# Designing a nanobody against a Vibrio mobile element protein

The target was a mobile element protein from Vibrio, or possibly one domain of it.

Target sequence: MSDKELEVRPYDPLYKQNLKRKNLKLVTEAGYIPTCLAEFHYRIRKENHIIDFYPSTETWIIVSNDHTKPRFGMLSMIRFLDKI

Starting nanobody, numbered sequentially along the chain: EVQLVESGGGLVQPGGSLTLSCAASGFTISSDIMAWYRQAPGKKRELVAGIFPRGGTFYMDSVKGRFTISRDNAKNSVYLQMNSLRAEDTAVYYCATISGGDGYGDDDYGEKDLWGQGTLVTVSS

All structures and binding effects described here came from computation rather than measurement.

## Trial 1: F58Y, Y104A and D107T

Together, F58Y, Y104A and D107T were predicted to weaken binding greatly. In CDR2, F58 had rested against the target's L26 and L75, a greasy surface that may not welcome a tyrosine hydroxyl. In CDR3, Y104 had only grazed the target and D107 had no consistent contact. The variant could not be placed reliably, leaving the cause uncertain. The starting nanobody remained the template, the best design so far and the basis for the next trial.

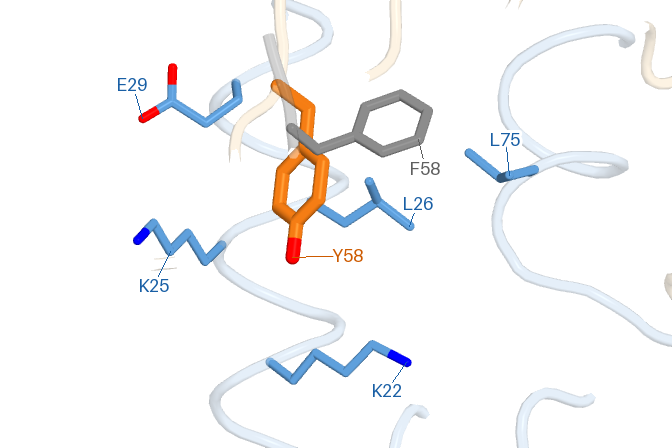
F58Y, with the old side chain in gray, the new one in orange, and target residues K22, K25, L26, E29 and L75 in blue. Here and below, any dashes link polar atoms that lie close in one sampled model; some don't hold up in repeat predictions, and the text doesn't count them.

## Trial 2: D108G

D108G left predicted binding about the same. Neither aspartate nor glycine at this CDR3 position kept in contact with the target, which probably explains why the side chain was dispensable. The template stayed as it was.

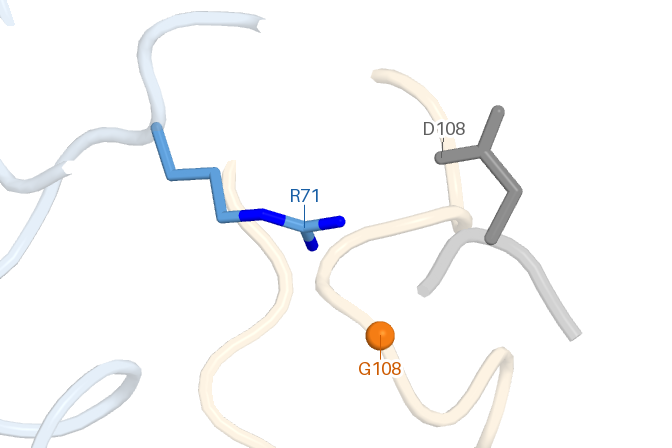
D108G near target R71, with the old binder laid onto the new pose.

## Trial 3: I33A, F58L and E111D

The variant with I33A, F58L and E111D was a much poorer predicted binder. I33 in CDR1 had leaned on the target's R79, E111 in CDR3 had formed a salt bridge with that arginine, and F58 had covered target L26 and L75. Each replacement was smaller and may have fallen short of its partners, but no dependable model of the complex emerged to confirm this.

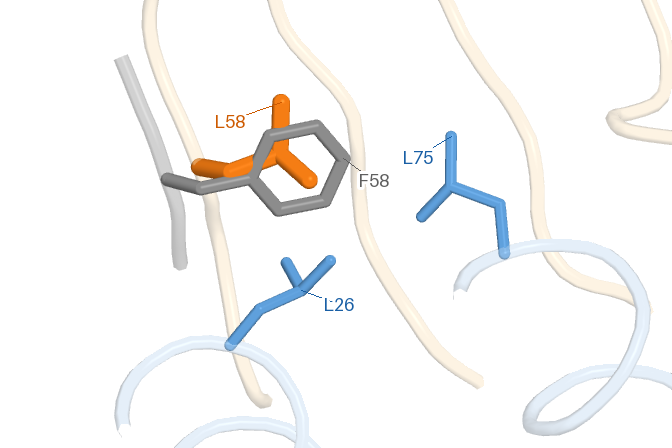
F58L beside target L26 and L75.

## Trial 4: D102L, D106N and E111W

Predicted binding was far weaker with D102L, D106N and E111W. In the template's CDR3, D102 had hydrogen-bonded to the backbone of target F72, while D106 and E111 had made salt bridges with target R71 and R79, respectively. Removing so much negative charge near arginines may have been costly, as may the added bulk. The variant's position on the target was unresolved.

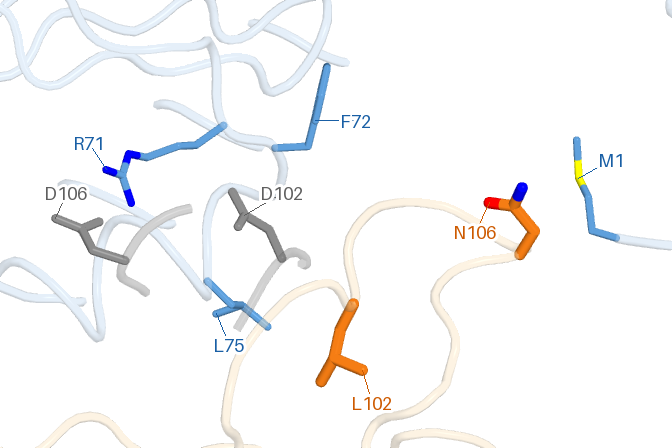
D102L and D106N with target M1, R71, F72 and L75, the variant laid onto the earlier design's pose.

## Trial 5: I98Q, G100E and Y104V

The CDR3 changes I98Q, G100E and Y104V were predicted to diminish binding sharply. I98 had nestled against target L75, G100 had brushed target S76 and R79, and Y104 had skimmed target K69 and R71. Polar glutamine may suit a leucine neighbor poorly, and glutamate needs more room than glycine. Without a trustworthy pose, both explanations remained guesses.

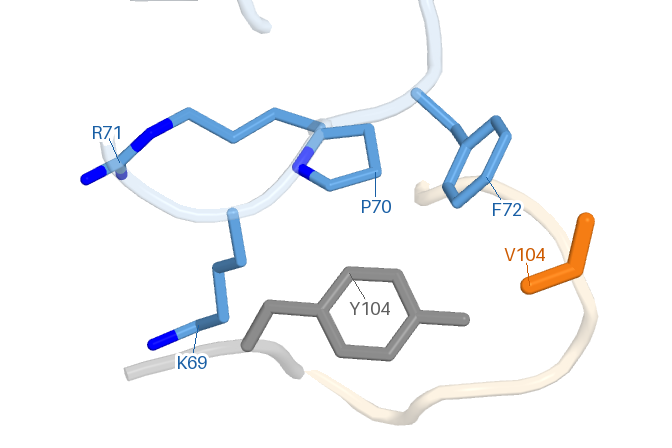
Y104V with target K69, P70, R71 and F72, the variant laid onto the earlier design's pose.

## Trial 6: P53V

On its own, P53V was predicted to boost binding greatly. Proline and valine at this CDR2 position both lay against the target's D82, so the contacts did not explain the gain. Valine frees the backbone from proline's ring, which might have let the neighboring F52 and R54 settle more comfortably. This variant became the template.

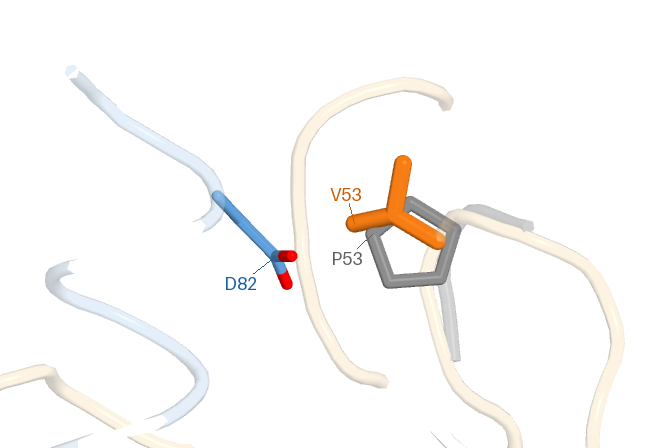
P53V beside target D82.

## Trial 7: Y109V

With Y109V, predicted binding was essentially unchanged. The CDR3 tyrosine had sat against target F80, whereas valine found no lasting partner. Meanwhile, the binder's G103 gained a backbone-to-backbone hydrogen bond with target F72, perhaps offsetting the lost aromatic contact. The change was not kept.

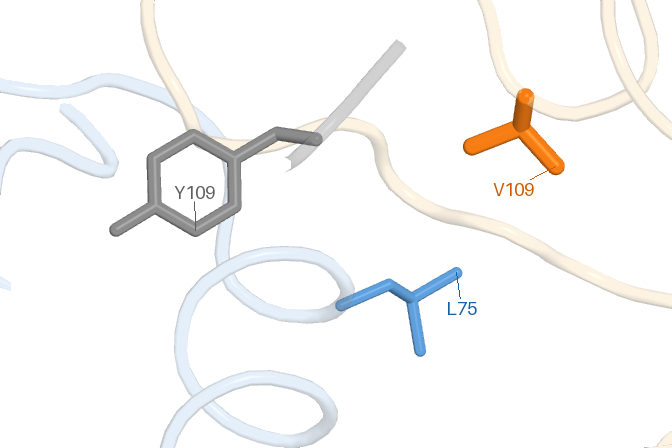
Y109V near target L75, with the old binder laid onto the new pose.

## Trial 8: R54L

R54L was predicted to weaken binding. This CDR2 arginine had hydrogen-bonded to the backbone of target G31 and lain along target Y32, while leucine only grazed target A30. Removing the positive charge near the target's K46 should have eased repulsion, but arginine's reach and hydrogen bonding apparently mattered more.

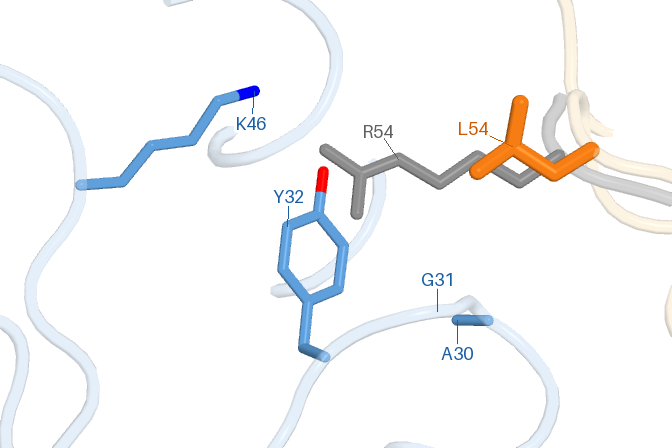
R54L among target A30, G31, Y32 and K46.

## Trial 9: S31W, S99D and D106Y

Combining S31W, S99D and D106Y gave a poorer predicted binder. D99 formed a salt bridge with target R79, but the binder's E111 lost its own, suggesting that the arginine had merely traded partners. In CDR1, W31 lacked the backbone hydrogen bond that S31 had made with target K83. Y106 lost what had by then become a faint contact with target K69. New backbone hydrogen bonds from CDR3 to target R71 and F72 evidently did not compensate.

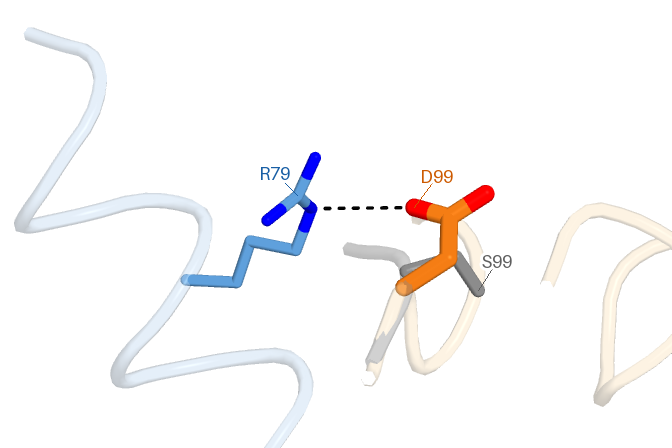
S99D beside target R79.

## Trial 10: T57H, D106H and E111S

T57H, D106H and E111S made little difference to predicted binding. The pose shifted, with position 57 still brushing target E29 and position 106 moving its light contact from target K69 to F72. S111 gave up the salt bridge with target R79, suggesting that this bridge was not essential, at least alongside these other changes. The template was retained.

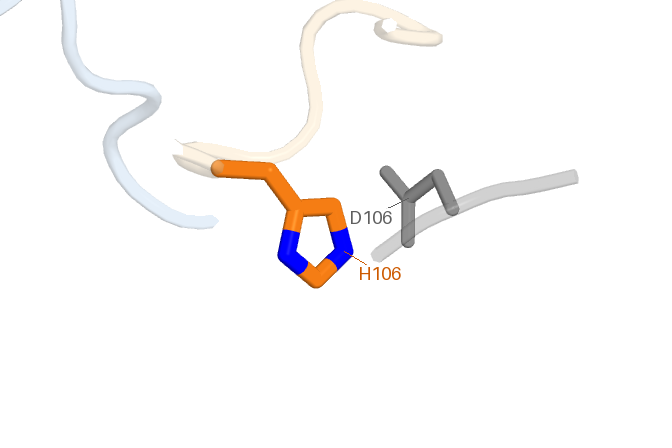
D106H, with the old binder laid onto the new pose and no target residue close enough to be drawn.

## Trial 11: F52S, T57K and G100Q

A nanobody carrying F52S, T57K and G100Q was expected to be a much weaker binder. F52 in CDR2 had filled a patch formed by target L26, E29, A30, L75 and I78, while T57 and G100 had made only glancing contacts. A small polar serine could hardly replace that ring, making F52S the leading suspect. It was not tested alone, however, and the variant had no reliable placement.

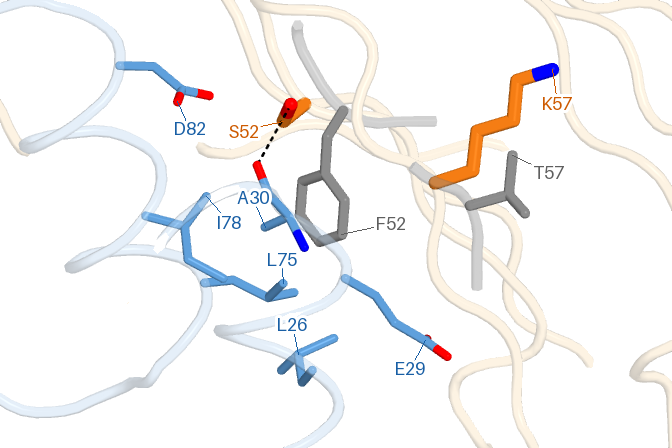
F52S and T57K with target L26, E29, A30, L75, I78 and D82.

## Trial 12: D32E, D108G and D113N

Predicted binding was stronger with D32E, D108G and D113N. In CDR1, D32 had formed salt bridges with target R79 and K83, and the longer E32 kept only the bridge to K83. Positions 108 and 113 had no steady partners before or after, so the contacts offered no clear explanation. D108G had been neutral on an earlier template, hinting that the other changes or the combination mattered. All three passed into the new template.

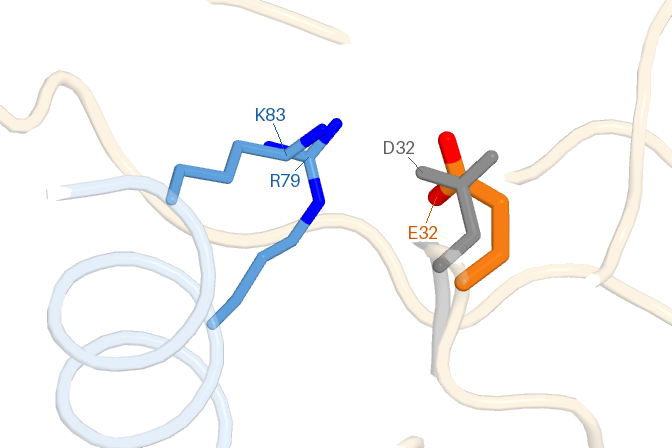
D32E beside target R79 and K83.

## Trial 13: R54Q, G56A and G100F

R54Q, G56A and G100F were together predicted to diminish binding. Q54 hydrogen-bonded to the backbone of target A30 but lost arginine's hold on target G31 and Y32, echoing R54L. A56 still skimmed target E29, and F100 found no stable partner. The binder shifted and gained contacts with target K83, P70 and S76, which apparently did not repay the losses.

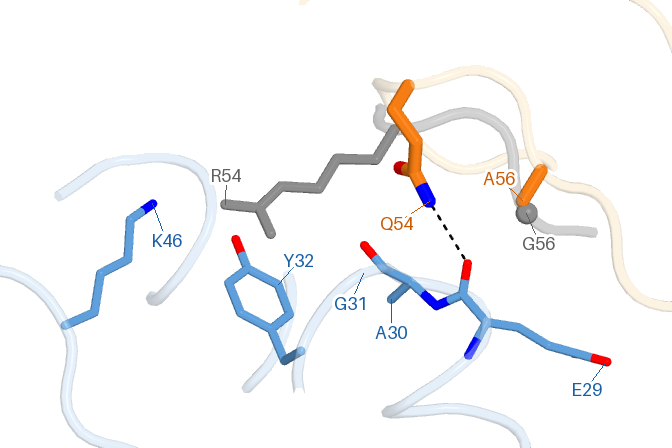
R54Q and G56A with target E29, A30, G31, Y32 and K46.

## Trial 14: E32D, I33M and R54F

With E32D, I33M and R54F, predicted binding was much weaker. E32 had paired with target K83, I33 had pressed against target I78 and R79, and R54 had engaged target G31 and Y32. Phenylalanine cannot supply arginine's side-chain hydrogen bond, and methionine lacks isoleucine's branched shape. Either could have contributed, as could the return to aspartate, but the modelled complex was too uncertain to tell.

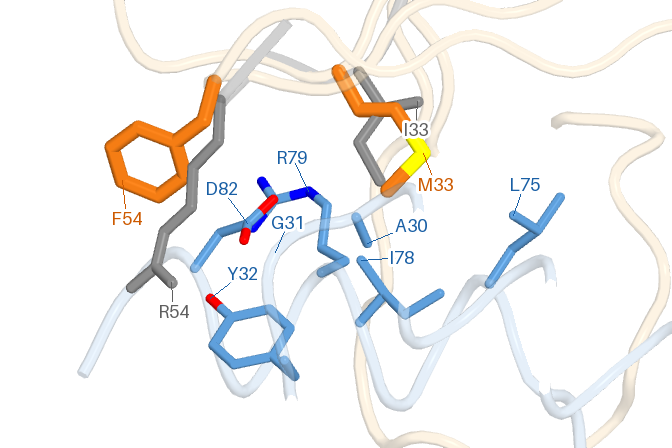
I33M and R54F with target A30, G31, Y32, L75, I78, R79 and D82.

## Trial 15: S31E, I33V and Y104D

The S31E, I33V and Y104D variant was expected to be a weaker binder. In a shifted pose, E31 gained a backbone hydrogen bond with target K83. However, V33 only brushed target I78 and D82, where isoleucine had fitted against I78 and R79. D104 exchanged tyrosine's contact with target F80 for a slight touch on K69. The loss of hydrophobic packing was a plausible cause.

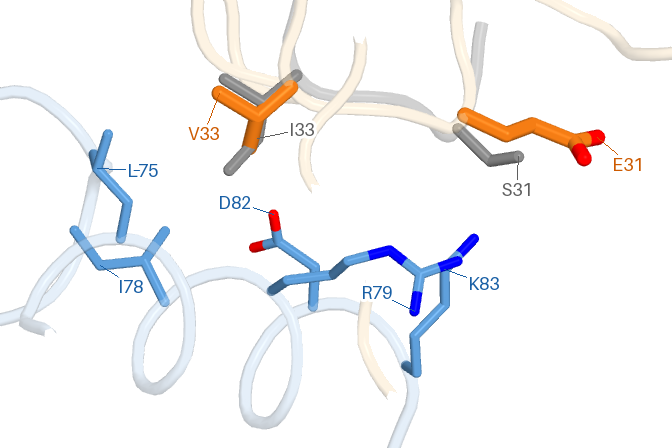
I33V and S31E with target L75, I78, R79, D82 and K83.

## Trial 16: S31R, G56L and T57K

S31R, G56L and T57K produced a far poorer predicted binder. R31 made a backbone hydrogen bond with target K83, and L56 settled against target E29, which K57 only grazed despite its opposite charge. The pose moved and CDR3 picked up contacts, but V53 came away from target D82 and R54 from target Y32. The bulk added to CDR2 may have displaced that loop.

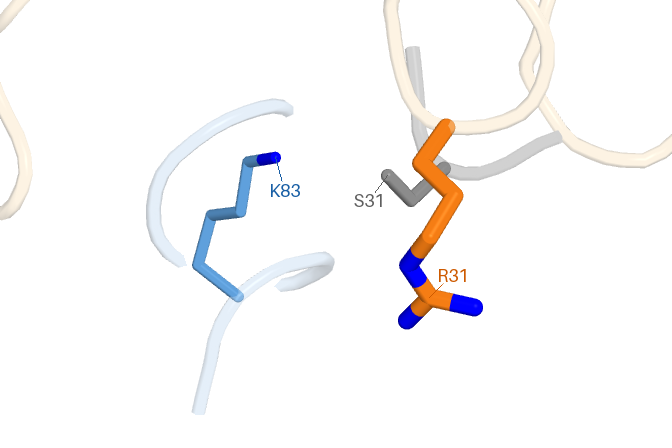
S31R beside target K83.

## Trial 17: I33V, G103P and Y104F

I33V, G103P and Y104F were predicted to weaken binding severely. I33 had met target I78 and R79, Y104 had rested on target F80, and G103 had no regular partner. Valine may again have loosened the CDR1 packing, while proline could have restricted the shape of CDR3. No credible pose was available to check either idea or the effect of losing tyrosine's hydroxyl.

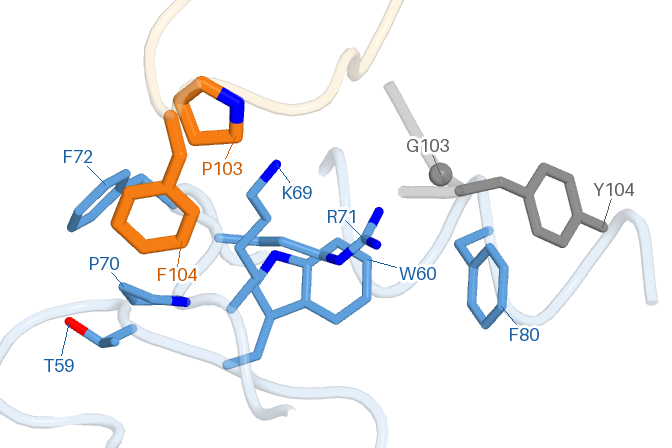
Y104F and G103P with target residues including K69, P70, R71, F72 and F80, the variant laid onto the earlier design's pose.

## Trial 18: D102S, G103V and K112D

D102S, G103V and K112D were predicted to strengthen binding. None of these CDR3 positions had steadily touched the target in the template. In the shifted pose, S102 hydrogen-bonded to target E58, an acid likely to repel aspartate, and V103 tucked against the hydrophobic target residues L26 and L75. The binder's G101 also gained backbone-to-backbone hydrogen bonds with target M74, L75 and S76. D112 remained without a partner, though no change was tested separately. All three were carried into the template.

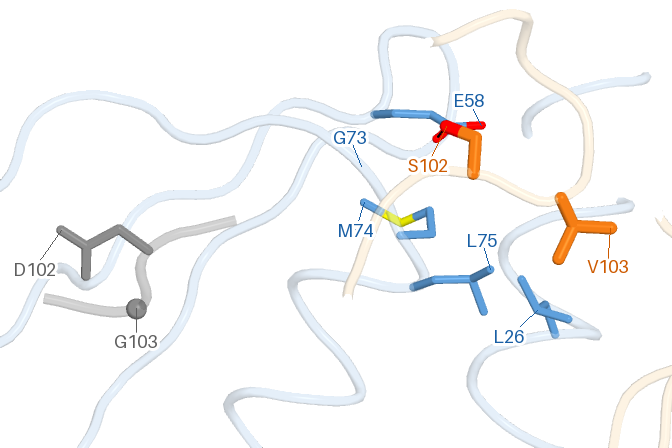
D102S and G103V with target L26, E58, G73, M74 and L75, the old binder laid onto the new pose.

## Trial 19: F58I, S99D and S102Y

Predicted binding was far weaker after F58I, S99D and S102Y. The binder's I58 touched target L26 and E29 but lost L75, and D99 again formed a salt bridge with target R79. Y102 traded the hydrogen bond to target E58 for packing and a backbone hydrogen bond with target F72. As the pose shifted, G101 lost its backbone bonds to target M74, L75 and S76, suggesting that the loop had been pulled from its seat.

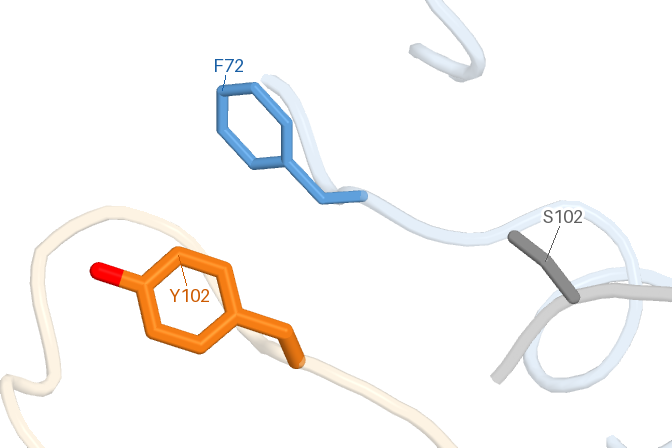
S102Y beside target F72, with the old binder laid onto the new pose.

## The resulting design

The best design came from trial 18 and was a far better predicted binder than the starting nanobody. It carried D32E, P53V, D102S, G103V, D108G, K112D and D113N.

Final sequence: EVQLVESGGGLVQPGGSLTLSCAASGFTISSEIMAWYRQAPGKKRELVAGIFVRGGTFYMDSVKGRFTISRDNAKNSVYLQMNSLRAEDTAVYYCATISGGSVYGDDGYGEDNLWGQGTLVTVSS

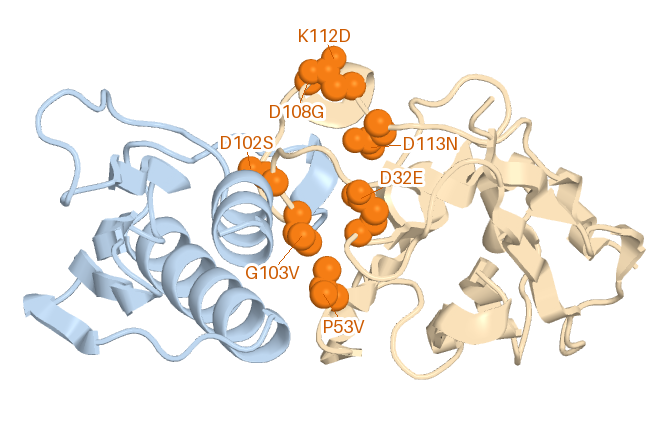
The whole final complex, with the target in pale blue, the binder in pale orange and the side chains that differ from the start as orange spheres.

## What this target wants from a binder

The predictions favored hydrophobic cover for the target's helical surface around L26, L75 and I78. The binder supplied it with phenylalanines at 52 and 58 and the branched I98 and V103, while I33 lay against target R79. Every variant that replaced I33, F52, F58 or I98 lost ground, although each also carried other changes.

Beside that patch, the clearest preferences were valine over proline at binder position 53 and arginine over leucine at 54, where it reached target G31 and Y32. The favored design also had an acidic E32, which bridged to target R79 and K83 in the final model. In CDR3, G101 bonded to the target's backbone, the small polar S102 met target E58, and the aromatic Y104 and Y109 rested on target K22 and F72.

The predictions argued against shrinking the hydrophobic side chains at the core or making them polar, and against replacing R54. More tentatively, they disfavored bulky residues at binder positions 56 and 102. An extra salt bridge or hydrogen bond was no guarantee of stronger predicted binding when established contacts were lost along the way.